Designing a minibinder against holo-[acyl-carrier-protein] synthase

The target is bacterial holo-[acyl-carrier-protein] synthase.

Target sequence: MLGCDIIEIERIEKSILKFGDNFLKHILSDNEIVLYNKRGKKAEFAAGRFAAKEAVSKALGTGIGIDYRFTDIEILPNEHGKPYVYLKSQKKENIEISISHSRMNAVAVCIIKEAE

Starting binder sequence: NDERIYLLIEVLAFVSRSPRNKEAVELFEELEEIIENGGDDDEEVEDEVYEIADKIREIVYND

Predicted structure:
Amino acid sequence: MLGCDIIEIERIEKSILKFGDNFLKHILSDNEIVLYNKRGKKAEFAAGRFAAKEAVSKALGTGIGIDYRFTDIEILPNEHGKPYVYLKSQKKENIEISISHSRMNAVAVCIIKEAE
Amino acid sequence: NDERIYLLIEVLAFVSRSPRNKEAVELFEELEEIIENGGDDDEEVEDEVYEIADKIREIVYND
Repeated sequence: MLGCDIIEIERIEKSILKFGDNFLKHILSDNEIVLYNKRGKKAEFAAGRFAAKEAVSKALGTGIGIDYRFTDIEILPNEHGKPYVYLKSQKKENIEISISHSRMNAVAVCIIKEAE
Repeated sequence: NDERIYLLIEVLAFVSRSPRNKEAVELFEELEEIIENGGDDDEEVEDEVYEIADKIREIVYND
């Protein structure tokens, strides 16, 4: 199953400027907020996570707000920097995610492999 | 107001599905301003927030 999303980094940046941590905490889990702060509080990080969580939701076929909130979907790197997806704190190794961005946009692709 | 921010983010997910829909984008920006400037306990603001959110979802769904 496949999901994809793209979002303008500026769209996310404007919302961060207006609403601050209240906006961020509804997109990013506590663990992801720690990472966001550690990486310099970049709007592109938050935009990448937004796009990635949308891509996961589309691949699951459920849409955000039905079975999962944005913060129920966590994307955290291992020691080598490879991103892993967690749904409600459960690691999902059959869900693969890739995040890229340009100066203006963040894009993410999600592939859910069949669990036997 | 946490509920209003949560709603804003859900609506943003809808808007991102039709990024060239100018009406939806303009309504989203209006929604942001209302949430930014509205009083936390103002029931008229709450009604307006949900009304705009519903309109955006309808526009994107029918697009």

All structures and binding effects described here are computed predictions, not laboratory measurements.

Variant 1. Leu12Trp and Ala13Asn alter the binder's first helix, where Leu12 packs against target Ile7, Arg11 and Phe50, and Ala13 against target Glu54 and Phe70. The variant shows reduced predicted binding, with no reliable bound arrangement. Tryptophan may be too bulky here, though either mutation could be responsible.

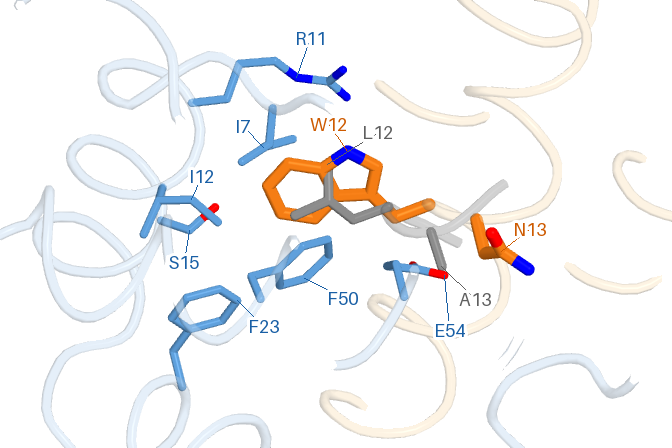
Leu12Trp and Ala13Asn near target Ile7, Phe50 and Glu54, with old side chains gray, new ones orange and target residues blue. In every panel, a dashed line is a polar contact in that particular model; some don't hold up in repeat predictions, and the text doesn't count them.

Variant 2. Ile9Glu replaces a first-helix residue lying against target Phe23, His26, Ile27 and Phe70. Glu32Ser removes a second-helix side chain that contacts target Ser15, Lys18 and Phe19. The way I see it, the pair is a large loss for predicted binding. No dependable complex emerges, perhaps because a charge enters a greasy patch while the salt bridge to Lys18 disappears.

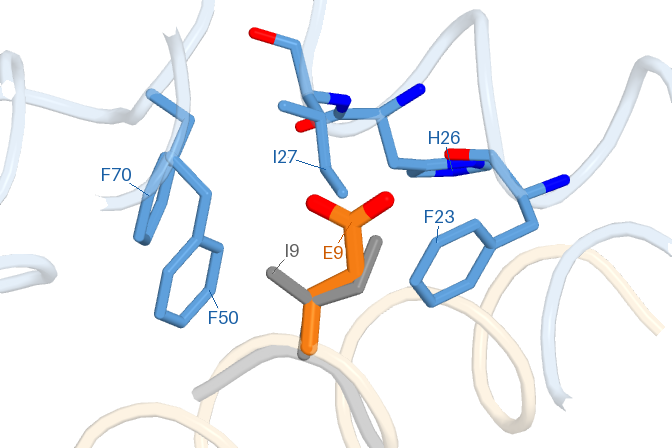
Ile9Glu, overlaid on the earlier design's pose, near target Phe23, His26 and Ile27.

Variant 3. Ser16Asn and Arg17Gly change first-helix residues that only graze the target, Ser16 at Asp5, Ile6, Ile7 and Phe50, and Arg17 at Glu54 and Gly63. Under these mutations, predicted affinity hardly moves. Asn16 hydrogen-bonds to target Asp5 and the Ile6 backbone, while Gly17 makes no lasting contact. Glycine, a poor helix former, may offset the new bonds. Neither mutation is kept.

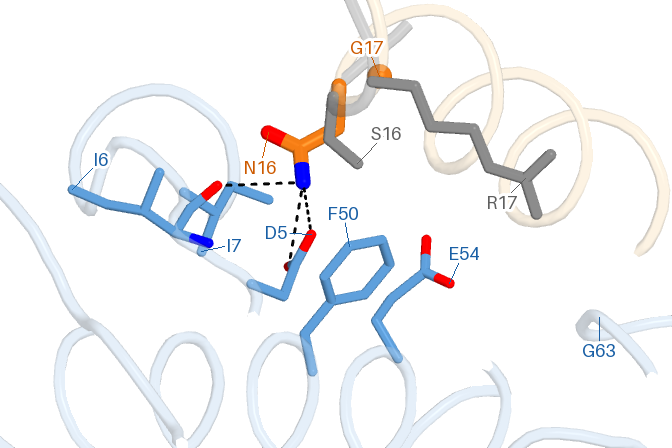
Ser16Asn and Arg17Gly near target Asp5, Ile6 and Glu54.

Variant 4. Asp2Lys reverses a first-helix charge that pairs with target Lys25 beside His26, and Phe28Leu removes a second-helix ring resting on target Arg11. The variant shows weaker predicted binding, and its placement is uncertain. Repulsion from Lys25 and loss of the ring are both plausible causes.

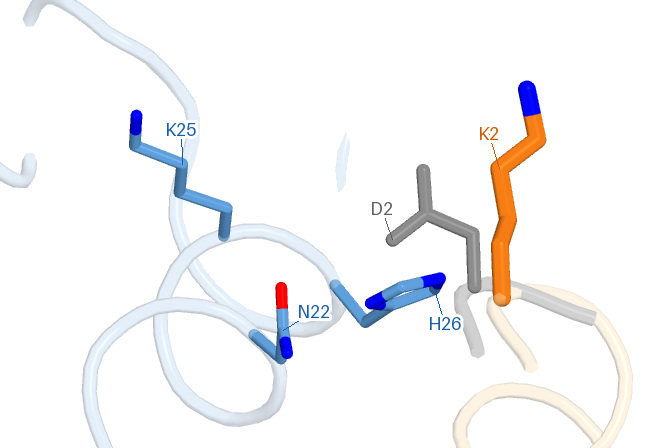
Asp2Lys near target Asn22, Lys25 and His26.

Variant 5. Tyr6Arg replaces a first-helix ring touching target His26 and Arg69, while Glu32Ile removes the partner of target Ser15 and Lys18. I read the pair as a major loss for predicted binding. The model settles on no clear complex. Both mutations make the binder more positive near basic target residues, which may be the trouble.

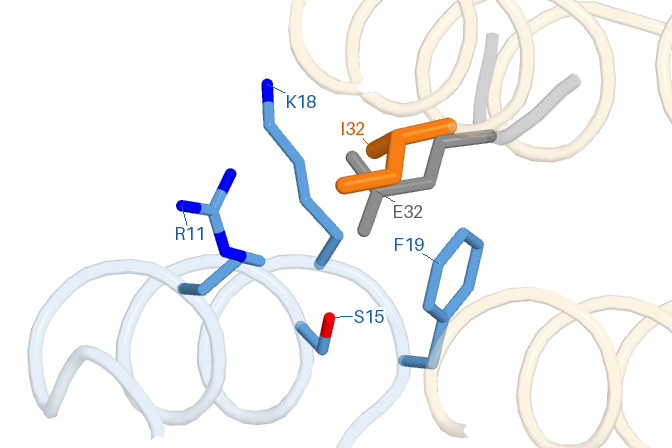
Glu32Ile near target Ser15, Lys18 and Phe19.

Variant 6. Leu12Val shortens the residue against target Ile7, Arg11 and Phe50, and Ile35Leu reshapes a second-helix contact with target Phe19. Under these mutations, predicted affinity falls sharply, and no trustworthy binding mode remains. Both preserve hydrophobic character, so side-chain shape probably matters at one or both sites.

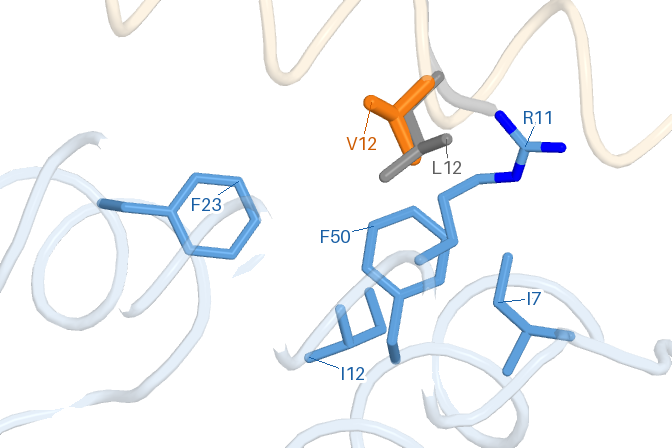
Leu12Val near target Ile7, Arg11 and Phe50.

Variant 7. Leu12Phe puts a ring at that same site, and Glu33Gln neutralizes a second-helix residue that brushes target Lys18. The variant shows greatly reduced predicted binding, without a well-defined complex. Larger and smaller replacements for Leu12 have now fared poorly, suggesting a close fit for leucine, though each came with another mutation.

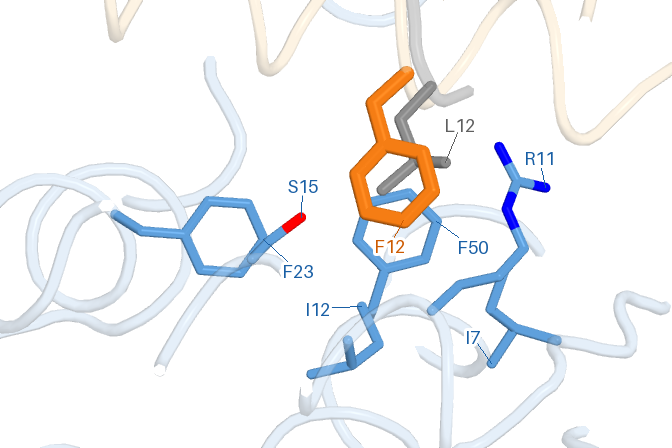
Leu12Phe near target Ile7, Phe23 and Phe50.

Variant 8. Ala13Arg lengthens the small residue against target Glu54 and Phe70, and Glu36Ala trims a second-helix residue on target Lys18 and Phe19. The way I see it, the pair is a gain for predicted binding. Arg13 forms a salt bridge with Glu54 and packs on target Phe50, Ile64 and Phe70, while Ala36 retains both contacts. Binder Phe14 and Arg17 also reach Ile64. Arginine's long stem and charged tip seem suited to this mixed surface, although its contribution is not isolated. Both mutations carry forward in the best design so far.

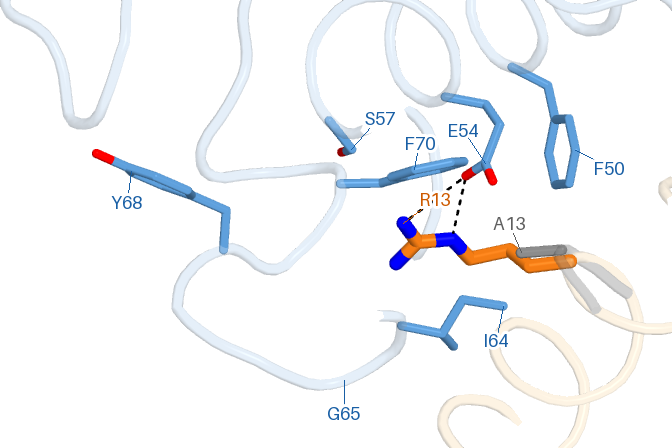
Ala13Arg near target Phe50, Glu54, Ile64 and Phe70.

Variant 9. Asp2Ser removes the acid that bonds to target Lys25 and His26, and Phe28Arg replaces the ring on target Arg11. Under this pair, predicted affinity drops steeply. No credible complex forms, possibly because a salt bridge is lost while two arginines are brought together.

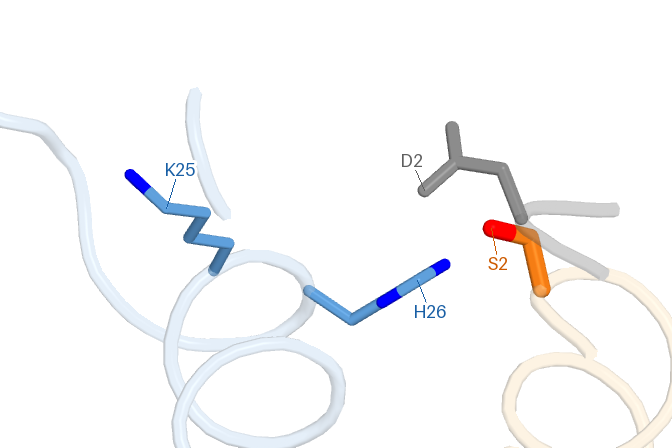
Asp2Ser near target Lys25 and His26.

Variant 10. Asp2Tyr and Phe28Val revisit the same contacts with target Lys25, His26 and Arg11. The variant shows much weaker predicted binding and no convincing placement. Tyrosine cannot supply aspartate's charge, and valine lacks phenylalanine's reach, so both may contribute.

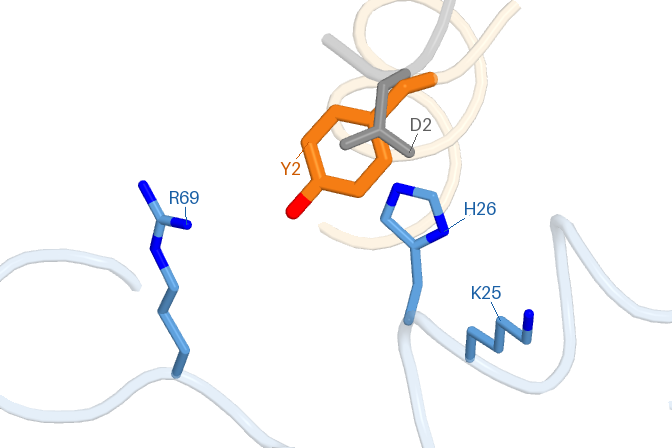
Asp2Tyr near target Lys25, His26 and Arg69.

Variant 11. Phe28Val alone replaces the ring on target Arg11. To my eye, it is a loss for predicted binding. Val28 scarcely reaches Arg11, binder Glu29 loses its salt bridge to that residue, and binder Phe14 and Arg17 leave target Ile64. The ring may therefore help seat the whole binder. The steeper fall in variant 10 suggests that Asp2Tyr carries its own cost.

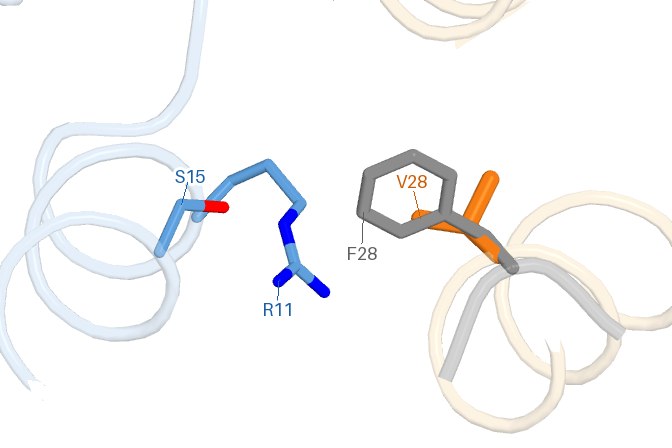
Phe28Val near target Arg11 and Ser15.

Variant 12. Arg17Trp replaces a residue that now pairs with target Glu54 and packs on Ile64, close to the like charge of Lys58. Glu33Ile removes a salt bridge to target Lys18. Under these mutations, predicted affinity moves downward. Trp17 hydrogen-bonds to Glu54 and rests on Lys58, while Ile33 only skims Lys18. These contacts probably cannot repay the lost charge pairs.

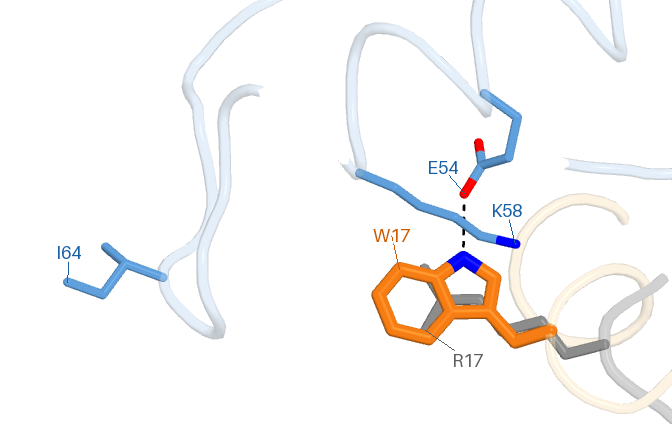
Arg17Trp near target Glu54, Lys58 and Ile64.

Variant 13. Leu8Tyr enlarges a first-helix residue on target Phe19, and Ile9Val trims its neighbor against target Phe23, His26 and Ile27. The variant shows improved predicted binding. Tyr8 packs on target Ser15, Phe19 and Phe23 and hydrogen-bonds to Arg11 and Ser15, while Val9 holds the same partners. A ring with a polar tip plausibly suits this aromatic patch and its polar rim, even though binder Glu29 and Glu32 give up polar contacts. The mutations are not tested separately, and both carry forward.

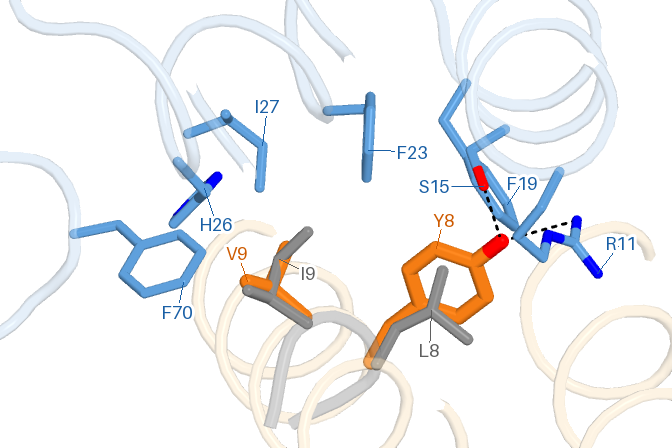
Leu8Tyr and Ile9Val near target Arg11, Ser15, Phe19 and Phe23.

Variant 14. Ser16Asn alone extends a residue in faint contact with target Ile7 and Phe50. The way I see it, this is a gain for predicted binding. Asn16 packs on both and hydrogen-bonds to target Asp5 and the Ile6 backbone. Its amide seems well matched to this strand, consistent with Arg17Gly masking a benefit in variant 3, although the background also differs. The mutation joins the best design so far.

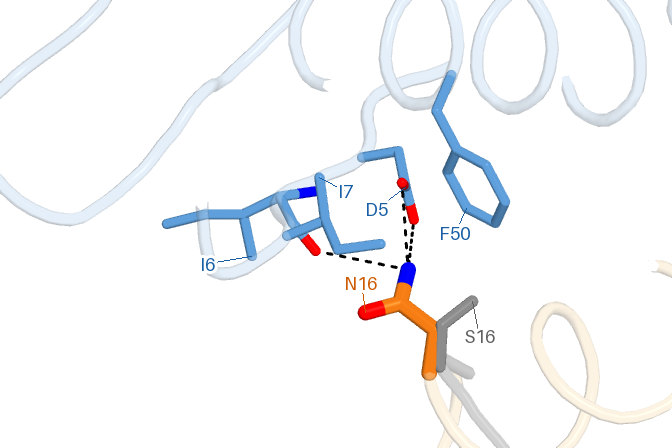
Ser16Asn near target Asp5, Ile6, Ile7 and Phe50.

Variant 15. Phe28Tyr adds a hydroxyl to the ring on target Arg11. Under this mutation, predicted affinity falls sharply. Tyr28 makes only glancing contact with target Arg11 and Ser15. As with valine, packing on Arg11 fades, but the contacts do not explain so large a drop.

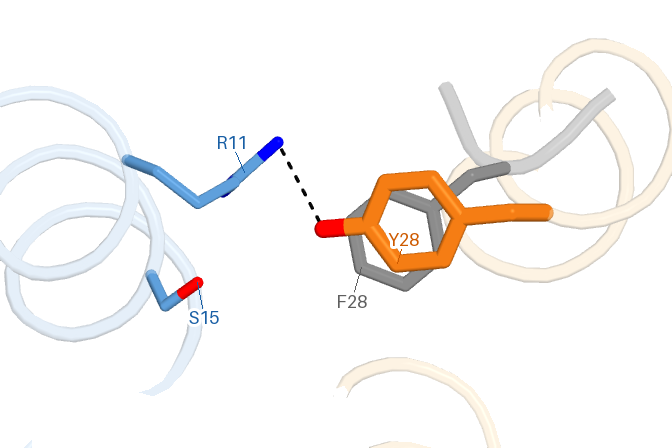
Phe28Tyr near target Arg11 and Ser15.

Variant 16. Ile5Met changes a first-helix residue against target Phe19, Asn22 and His26, and Ile35Val shortens another contact with Phe19. The variant shows reduced predicted binding. Both keep their partners, and Met5 adds target Phe23. However, binder Tyr6 leaves target His26, and binder Tyr8 loses its bond to Arg11 and its packing on Ser15, suggesting that the helix sits less well.

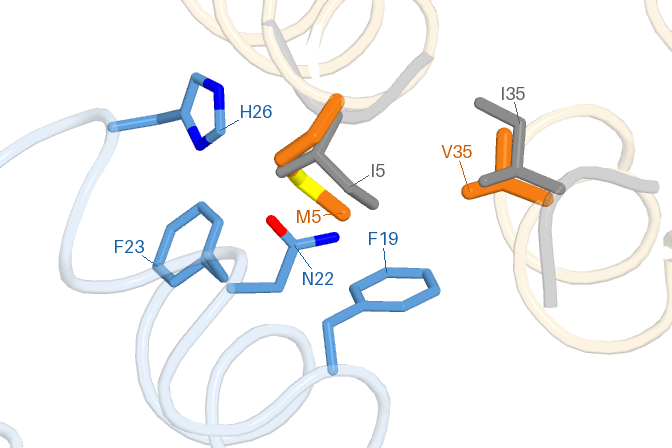
Ile5Met and Ile35Val near target Phe19, Asn22, Phe23 and His26.

Variant 17. Arg13Val removes the side chain spanning target Phe50, Glu54, Ile64 and Phe70, and Asn16Arg replaces the amide bonded to target Asp5 and Ile6. I see the pair as a loss for predicted binding. Arg16 forms salt bridges with Asp5 and Glu54 and keeps the backbone bond, but Val13 touches only Glu54 and Phe70. Binder Asp2 and Val9 also lose contacts with target His26. The new charge pairs apparently cannot make up for these losses.

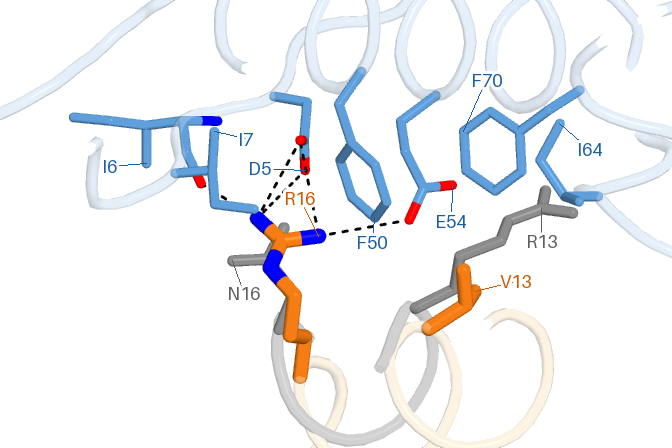
Arg13Val and Asn16Arg near target Asp5, Phe50, Glu54 and Ile64.

Variant 18. Ala36Leu enlarges a second-helix residue on target Phe19. Under this mutation, predicted affinity stays about the same. Leu36 also packs on Phe19, while binder Glu32 trades that contact for a salt bridge to target Lys18. Extra bulk seems to offer little here, and Ala36 stays.

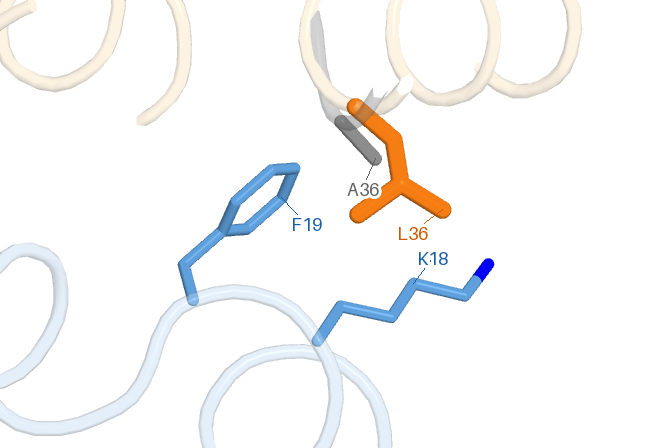
Ala36Leu near target Lys18 and Phe19.

The best design overall is variant 14, which carries Leu8Tyr, Ile9Val, Ala13Arg, Ser16Asn and Glu36Ala. Its predicted binding is far better than that of the starting design, and its interface is confidently modelled.

Final binder sequence: NDERIYLYVEVLRFVNRSPRNKEAVELFEELEEIIANGGDDDEEVEDEVYEIADKIREIVYND

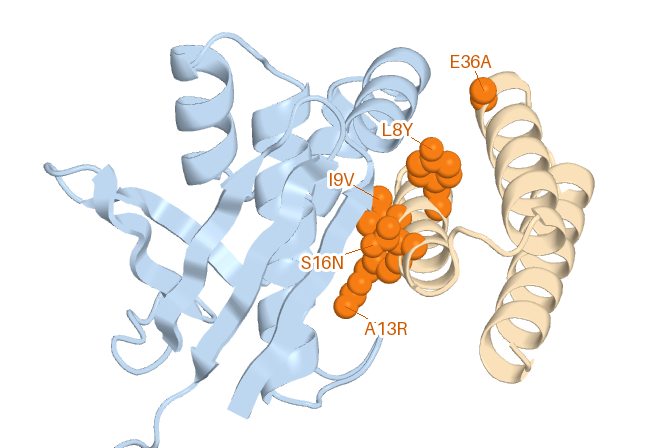
The final complex, with the target pale blue, the binder pale orange and side chains that differ from the start as orange spheres.

The predictions favor a first helix that lays closely fitted hydrophobic side chains on the target: Ile5 and Val9 around target Phe19, Phe23, His26 and Ile27, and Leu12 against Arg11, Phe23 and Phe50. They also favor side chains that combine packing with polar bonds: Tyr8 at target Arg11 and Ser15, Asn16 at the Asp5 to Ile7 strand, and Arg13 and Arg17 at Glu54 and Ile64.

Acids at binder positions 2, 32 and 33 complement target Lys25, Arg11 and Lys18, respectively. On the second helix, Phe28 is preferred against target Arg11 and Ile35 against Phe19, while position 36 accepts alanine or leucine.

The clearest thing to avoid is replacing Phe28, even with tyrosine. Resizing Leu12, placing a charge at position 9 and removing the acids also look unfavorable, though that evidence comes from paired mutations.